Biochemist: The target is an endonuclease from Alphaproteobacteria, an enzyme that cuts nucleic acid strands; the sequence here may be only one domain of it. The binder is a nanobody. Both chains are numbered sequentially from the first residue shown.
Target sequence: MAREYFVYILASQRNGTLYVGVTSDLSRRVWEHREGSSSGFTRKYGVTRLVCYESFQDIGDAIRREKVLKRWRRVWKLELIEAENPQWLDLYETLNC
Starting binder, our first template: QVQLQESGGGLVQAGGSLRLSCAASGIDLSDYLPAWYRQTPGKQRERIAIILSATKAVYVDSVKGRFTISRDDAKNTMYLQMNSLIPEDTAVYYCNLASYDEDDDREFWGRGTQVTVSS

The predicted pose of the binder on its target:
Amino acid sequence: MAREYFVYILASQRNGTLYVGVTSDLSRRVWEHREGSSSGFTRKYGVTRLVCYESFQDIGDAIRREKVLKRWRRVWKLELIEAENPQWLDLYETLNC
Amino acid sequence: QVQLQESGGGLVQAGGSLRLSCAASGIDLSDYLPAWYRQTPGKQRERIAIILSATKAVYVDSVKGRFTISRDDAKNTMYLQMNSLIPEDTAVYYCNLASYDEDDDREFWGRGTQVTVSS
């Protein structure tokens, strides 16, 4: 049975504070951030807008990607977000379709 | 010593195709962001393609749909497939590797390869 794993970026606003995470259930994990029930950082800084995510078949690959992406310079994180989401739309609204 | 060596340039007629290669030595390609730049005389070098993830690459509008950047980590080589070439694509093409790491601002350049597109 194939599972999907996701590395994702949350933002407080366009060009705002960024948070990188990894999960096997993107909709639920982002919902937890939006409710303030998952992380003190995202609650404290209002970092709840899902602006980018990448899917993986292998959890090891996802974890490695998350660790690398956390070390990325901000300019490259912005380029990654804007590659497919130049308007910084909250992608959470499309996950439950 | 880090070296990037482009190959595959040359003269091609409009509508034709070329595949550029850039072999890296002295570094591991997988630790960097692979990109291609080009430069025409009298103008600044412009980035035309960059790989940001296994599934995401960014292109300038003038090449989007015609050019494809790719990489082969086993061969430590990156590529640029150029299709439907037009005379405006005539330039010196450079491969580029930039560190993504917040504590490292290193960037490496190839020597360049000439691409000339004739009508």
Where does the binder sit?

Structural biologist: Mostly on a helical stretch of the target and the loop beside it. Target residues W72, W76, L80 and A83 give it a greasy surface, with charge all around: R65, R71 and R73 are basic, while E54, E79 and E84 are acidic. The binder's L33, I50 and L52 cover the greasy part, its R47 forms a salt bridge with target E79, and its third loop, CDR3, runs along R71 and R73. Keep in mind that every structure and binding outcome we discuss is a computer prediction; nothing has been measured at the bench.

Biochemist: Trial 1 is in CDR3. Would Y100→P make the binder better?

Structural biologist: Probably, yes; the model predicts better binding, so P100 joins the template. Y100 touches target V68 and W72, and its backbone hydrogen-bonds with the backbone of R73. P100 keeps that backbone pairing and W72, but trades V68 for W76. Binder L52 also gains contact with W76, while E102 loses its contact with the R73 side chain. My inference is that a compact nonpolar residue suits this spot better than a large aromatic one.

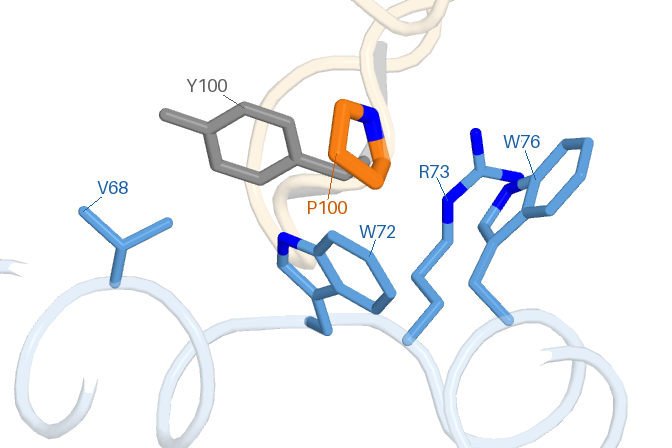
Close-up of Y100→P near target V68, W72, R73 and W76, with the old side chain in gray, the new one in orange and the target's residues in blue. Only one of the repeated predictions is pictured each time, with dashes for its possible hydrogen bonds; the discussion ignores those that don't recur across predictions.

Biochemist: Trial 2 returns to that position. What happens to binding if we go with P100→F?

Structural biologist: Binding is predicted to get weaker, so P100 stays. F100 keeps W72 and the backbone pairing with R73, but swaps W76 back for V68, and L52 loses its contact with W76 too. That is the tyrosine's pattern again, without the hydroxyl. It fits the idea that a big aromatic ring is the poorer choice here.

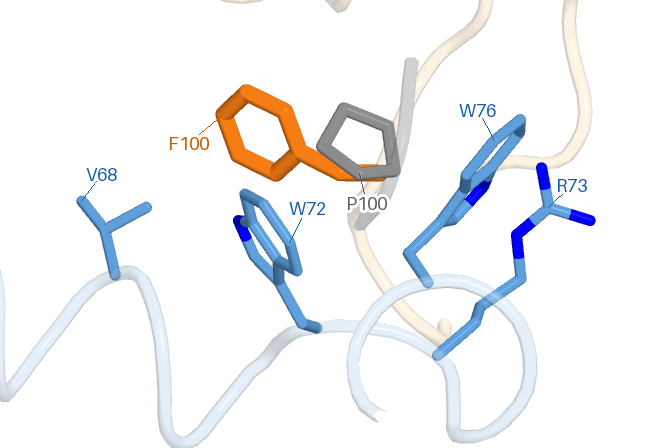
Close-up of P100→F with target V68, W72, R73 and W76.

Biochemist: Trial 3 moves to CDR2. What's the verdict on L52→Q?

Structural biologist: Unfavourable, with much weaker binding predicted; the template keeps L52. In the template, L52 touches W76, E79 and L80 on the target, and its backbone hydrogen-bonds to R65. The model can't place Q52 reliably, so there are no new contacts to compare. The likely problem is polarity: glutamine puts a polar group where leucine meets a largely nonpolar surface.

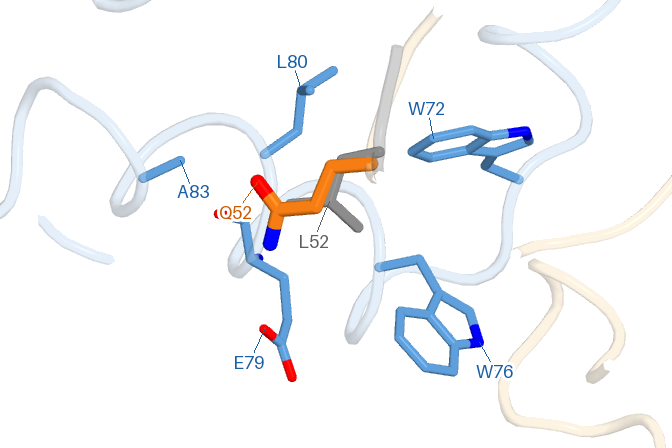
Close-up of L52→Q, laid onto the earlier design's pose, with target W72, W76, E79, L80 and A83.

Biochemist: For trial 4, I'm deciding whether to order the L33→M variant, which changes CDR1. Does it bind the target better or worse than the template?

Structural biologist: Worse; binding is predicted to drop a long way, and L33 stays. The contacts don't tell us why. L33 sits against target W72 and W76, and M33 touches the same two tryptophans. Both side chains are nonpolar and similar in size, so I'd take this as a sign of a sensitive position and leave the cause open.

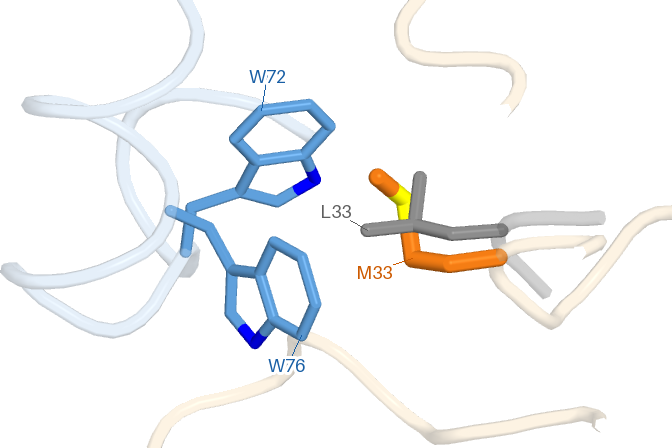
Close-up of L33→M with target W72 and W76.

Biochemist: Trial 5 stays there. Would L33→W make the binder better?

Structural biologist: Probably not; it looks far worse in the predictions, and the template is unchanged. The model gives no reliable placement for W33, so we can't say which of the leucine's contacts with W72 and W76 survive. Size is the plausible culprit: tryptophan is much bulkier than leucine, and the space beside those two target tryptophans may not accommodate it.

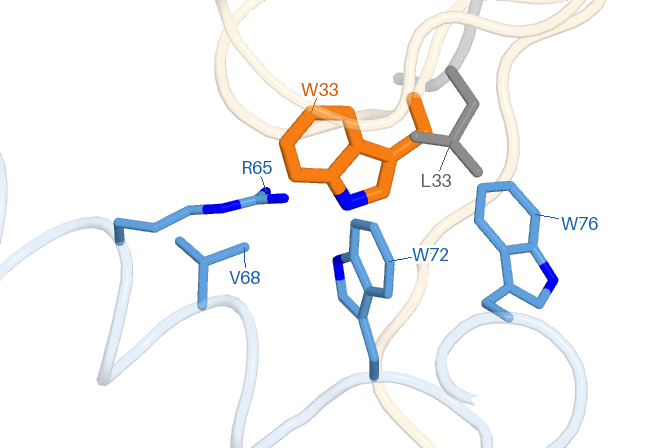
Close-up of L33→W with target R65, V68, W72 and W76.

Biochemist: Trial 6 is in CDR2 again. What happens to binding if we go with K56→I?

Structural biologist: Nothing much; it's predicted to be roughly unchanged, and K56 stays in the template. K56 lies against target E84, and so does I56. The mutation removes a positive charge next to an acidic residue, which might have been expected to cost something. Since the model shows no clear loss, that charge probably contributes little in this template.

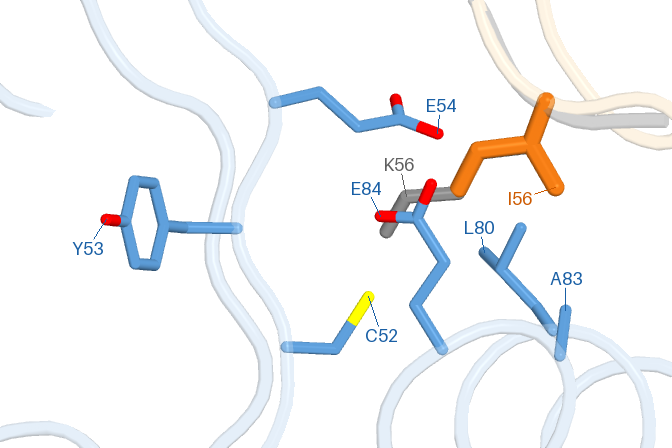
Close-up of K56→I with target C52, Y53, E54, L80, A83 and E84.

Biochemist: Trial 7 combines four mutations: S53→E, T55→H and K56→V in CDR2, and D104→W in CDR3. What's the verdict?

Structural biologist: Unfavourable, with far weaker binding predicted; none of the four is kept. Before the change, S53 hydrogen-bonds to target E54, K56 lies against E84, and T55 and D104 make only marginal contact with E84 and R73. Afterwards, none of the four new residues has a dependable placement. E53 would put a second negative charge near E54, a possible source of repulsion, but with four mutations made together the blame can't be assigned.

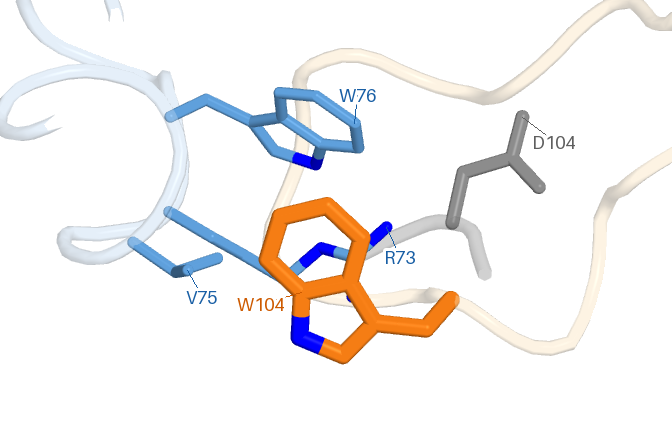
Close-up of D104→W, laid onto the earlier design's pose, with target R73, V75 and W76.

Biochemist: In trial 8, I'm deciding whether to order the K56→Q variant. Does it bind better or worse than the template?

Structural biologist: Worse; binding is predicted to drop, so K56 remains. On paper Q56 does more than the lysine: it keeps contact with E84, adds a hydrogen bond to it, and reaches A83 as well. The contacts therefore don't explain the result. It's a useful reminder that a longer contact list doesn't guarantee a better prediction.

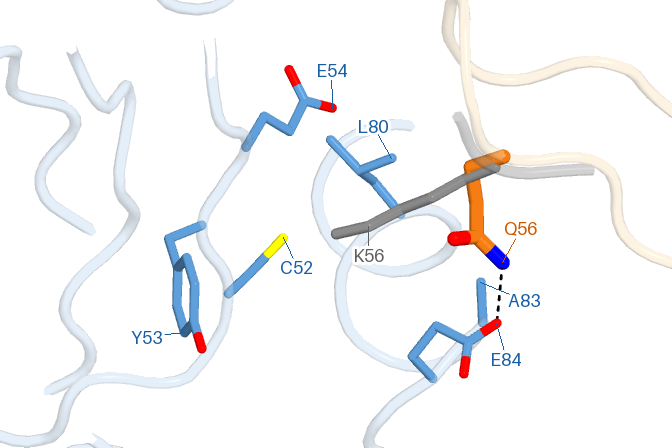
Close-up of K56→Q with target C52, Y53, E54, L80, A83 and E84.

Biochemist: Trial 9 reverses a charge in CDR3. Would D101→K make the binder better?

Structural biologist: Probably not; it looks about the same in the model, and D101 stays. D101 forms a salt bridge with target R71. K101 can't, because both are positively charged, and the neighbouring D103 loses its own salt bridge with R71. In return, the backbone of K101 hydrogen-bonds to R73. That new bond may offset part of the loss, though it's only an inference.

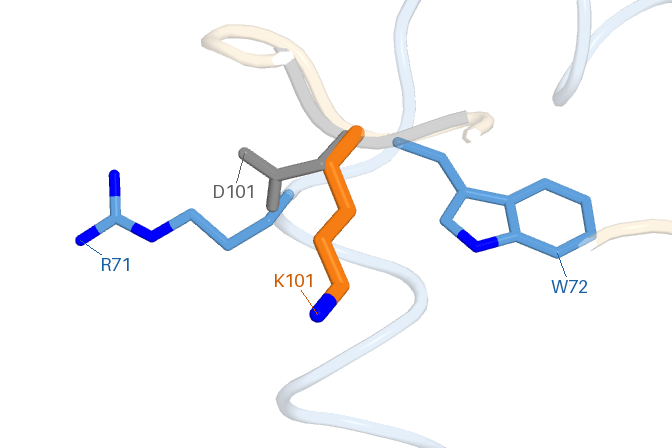
Close-up of D101→K with target R71 and W72.

Biochemist: Trial 10 goes back to the leucine in CDR2. What happens to binding if we go with L52→F?

Structural biologist: Binding is predicted to get weaker, and L52 stays. F52 keeps everything the leucine has, namely W76, E79, L80 and the backbone hydrogen bond to R65, and it adds W72 and A83. So the contacts again point the wrong way. Phenylalanine is nonpolar like leucine but larger, so its extra bulk may be what fits poorly.

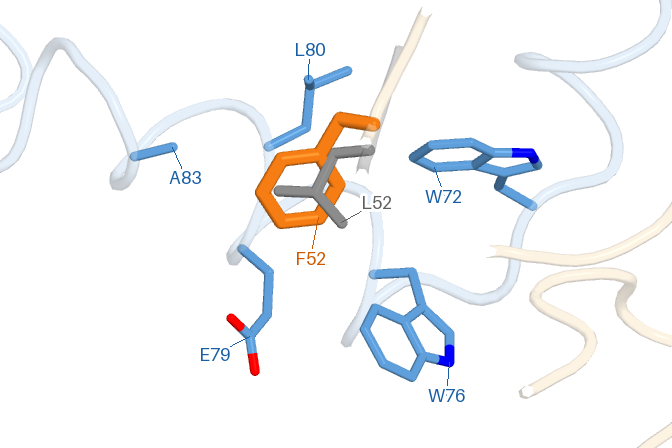
Close-up of L52→F with target W72, W76, E79, L80 and A83.

Biochemist: Trial 11 is another set of four: V58→A in CDR2, with A98→V, D101→L and E107→N in CDR3. What's the verdict?

Structural biologist: Favourable: binding is predicted to improve, and all four enter the template. A58 still touches target A83, as V58 does. V98 makes proper contact with W76, where A98 only grazes it. L101 keeps contact with R71 but gives up the salt bridge. N107, like E107, has no lasting contact. Elsewhere, K56 gains C52, L80 and a side-chain hydrogen bond to the backbone of Y53, while L52 loses W76. More nonpolar contact may help, but the gain belongs to the set, not to any one mutation.

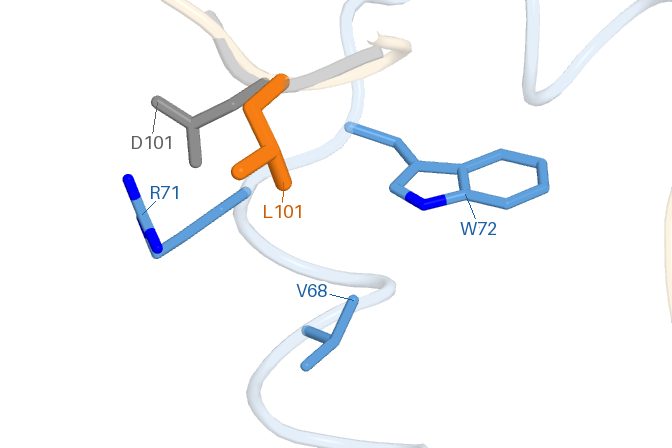
Close-up of D101→L with target V68, R71 and W72.

Biochemist: For trial 12, I'm deciding whether to order a variant with S53→D and K56→L in CDR2 plus E102→D and D104→E in CDR3. Is it better or worse than the template?

Structural biologist: Worse; binding is predicted to drop sharply, and none of the four is adopted. The whole binder also moves to a different place on the target. D53 now hydrogen-bonds to T23, L56 lies against Y5, V22, T23 and I59, and D102 pairs with L18 and forms salt bridges with R74 and K77. E104 has no lasting contact. The template's contacts through K56, and between E102 and R71, are gone. D53 would bring negative charge near E54 at the original site, which may disfavour that pose, but the four mutations can't be separated.

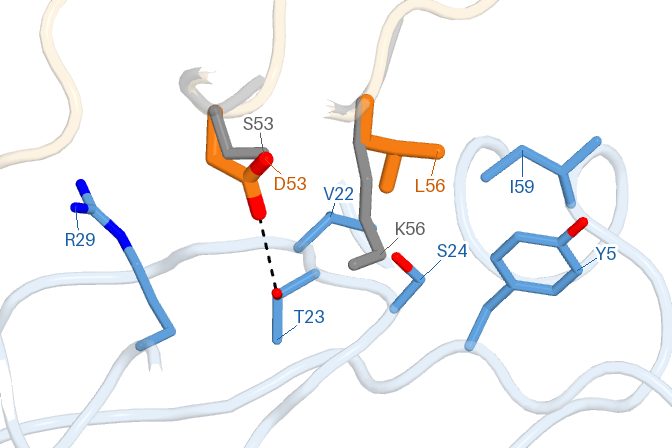
Close-up of K56→L and S53→D, with the old binder laid onto the new pose, near target Y5, V22, T23, S24, R29 and I59.

Biochemist: Trial 13 is a single change. Would K56→T make the binder better?

Structural biologist: Probably not; it looks about the same by prediction, so K56 stays. The shorter T56 still reaches L80 and E84, but loses C52 and the hydrogen bond to the backbone of Y53. Two other contacts fade as well: A58 with A83, and E102 with the R71 side chain. As the predicted cost is negligible, the lysine's extra reach probably isn't worth much.

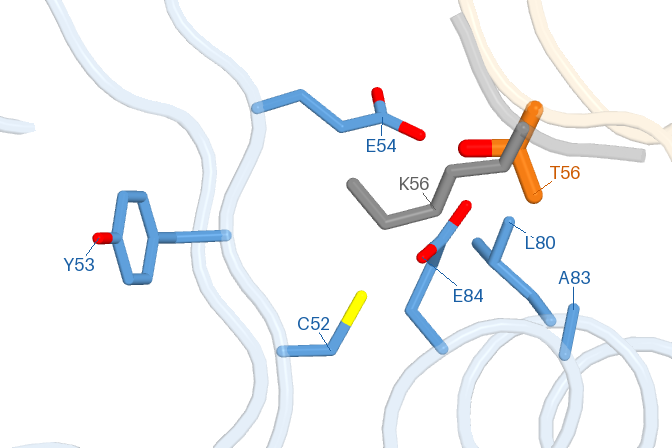
Close-up of K56→T with target C52, Y53, E54, L80, A83 and E84.

Biochemist: Trial 14 is in CDR1. What happens to binding if we go with L33→Q?

Structural biologist: Binding is predicted to get much weaker, and L33 is retained. Q33 still touches W72 but loses W76. L52 picks up W76, yet K56 loses C52 and A58 loses A83. The simplest inference is polarity: glutamine is a poor replacement for a nonpolar side chain facing two tryptophans.

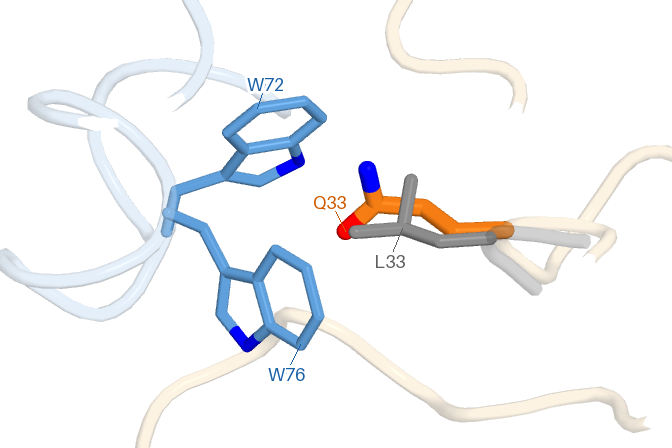
Close-up of L33→Q with target W72 and W76.

Biochemist: Trial 15 is in CDR3. What's the verdict on D104→S?

Structural biologist: Neutral. Binding is predicted to be about unchanged, and D104 stays. The aspartate makes only passing contact with target R73, whereas the backbone of S104 hydrogen-bonds to it. A58 loses its contact with A83. Removing a negative charge near R73 seems to cost little, perhaps because D104 was doing so little there.

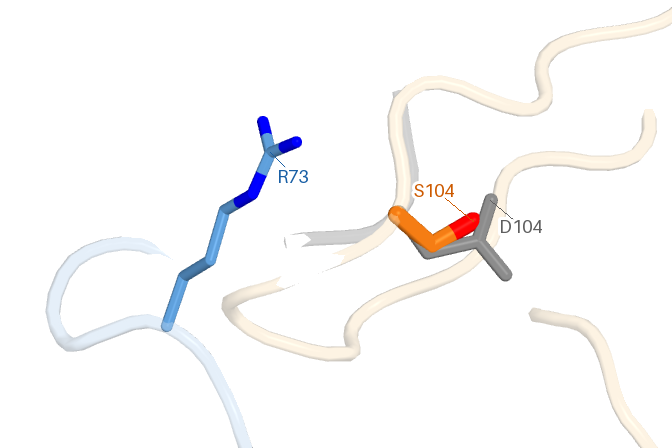
Close-up of D104→S with target R73.

Biochemist: In trial 16, I'm deciding whether to order the R106→D variant. Does it bind better or worse than the template?

Structural biologist: Neither; it's predicted to be about the same, and R106 stays. Neither residue has a lasting contact with the target. Around it, the backbones of L101 and D104 gain hydrogen bonds to R73, and D105 gains a salt bridge with it, while S99 loses its backbone hydrogen bond to R73 and A58 loses A83. These gains and losses may roughly cancel.

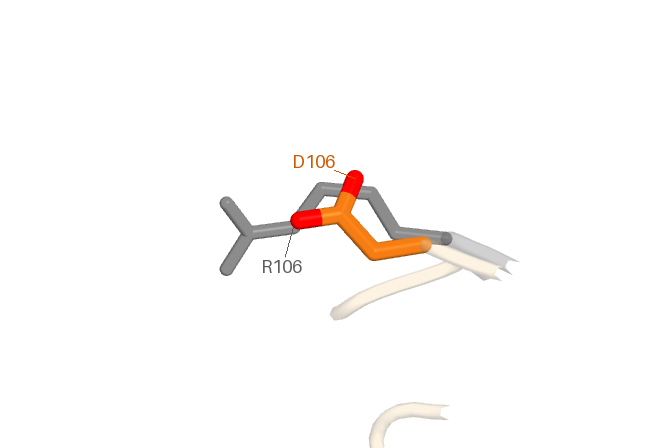
Close-up of R106→D, with no target residue close enough to be drawn.

Biochemist: Trial 17 is next door. Would D105→N make the binder better?

Structural biologist: Probably not; the prediction is about the same, and D105 stays. Neither D105 nor N105 holds a lasting contact with the target, so losing the negative charge has little to act on. The one change listed is that E102 loses contact with the R71 side chain.

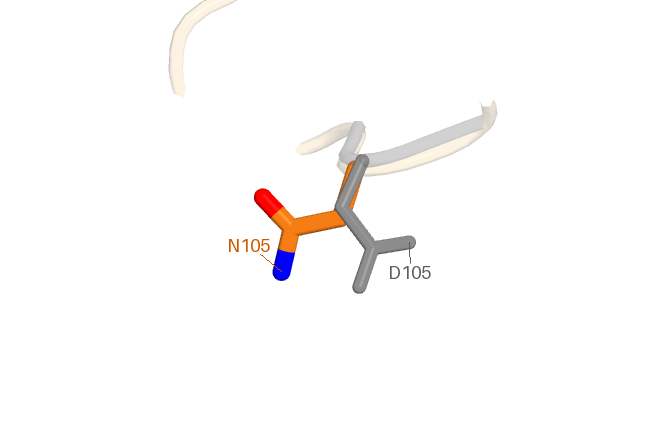
Close-up of D105→N, with no target residue close enough to be drawn.

Biochemist: So which design comes out on top?

Structural biologist: The template from trial 11, carrying Y100→P, V58→A, A98→V, D101→L and E107→N. It is predicted to bind far better than the starting design.
Final binder: QVQLQESGGGLVQAGGSLRLSCAASGIDLSDYLPAWYRQTPGKQRERIAIILSATKAAYVDSVKGRFTISRDDAKNTMYLQMNSLIPEDTAVYYCNLVSPLEDDDRNFWGRGTQVTVSS

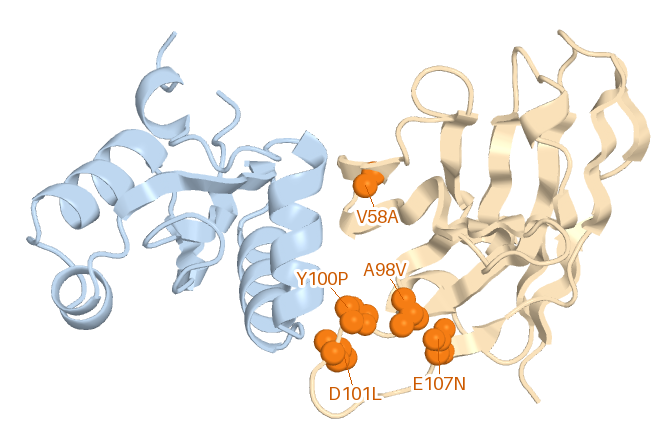
The whole final complex, with the target in pale blue, the binder in pale orange and the side chains that differ from the start as orange spheres.

Biochemist: What does this target want from a binder, then?

Structural biologist: The predictions favor a nonpolar core over W72, W76 and L80, with a close fit. Position 33 should stay leucine: methionine, tryptophan and glutamine all look far worse. Position 52 should too, since glutamine looks far worse and phenylalanine worse. At 100, compact proline beats both tyrosine and phenylalanine.

Along R71 and R73, CDR3 relies largely on its backbone, through S99, P100 and E102. A salt bridge from position 101 looks dispensable: lysine is neutral there, and leucine is part of a favourable set. V98 and A58 come from that same set, so their individual value is unknown.

Position 56 is more forgiving. Isoleucine and threonine look neutral, though glutamine looks worse. Single changes at 104, 105 and 106 also make little difference. I'd avoid an acid at 53, near E54, but only tentatively, because both attempts came bundled with other mutations. R47 with E79 and I50 with W76 were never varied, so keeping them is simply the cautious choice.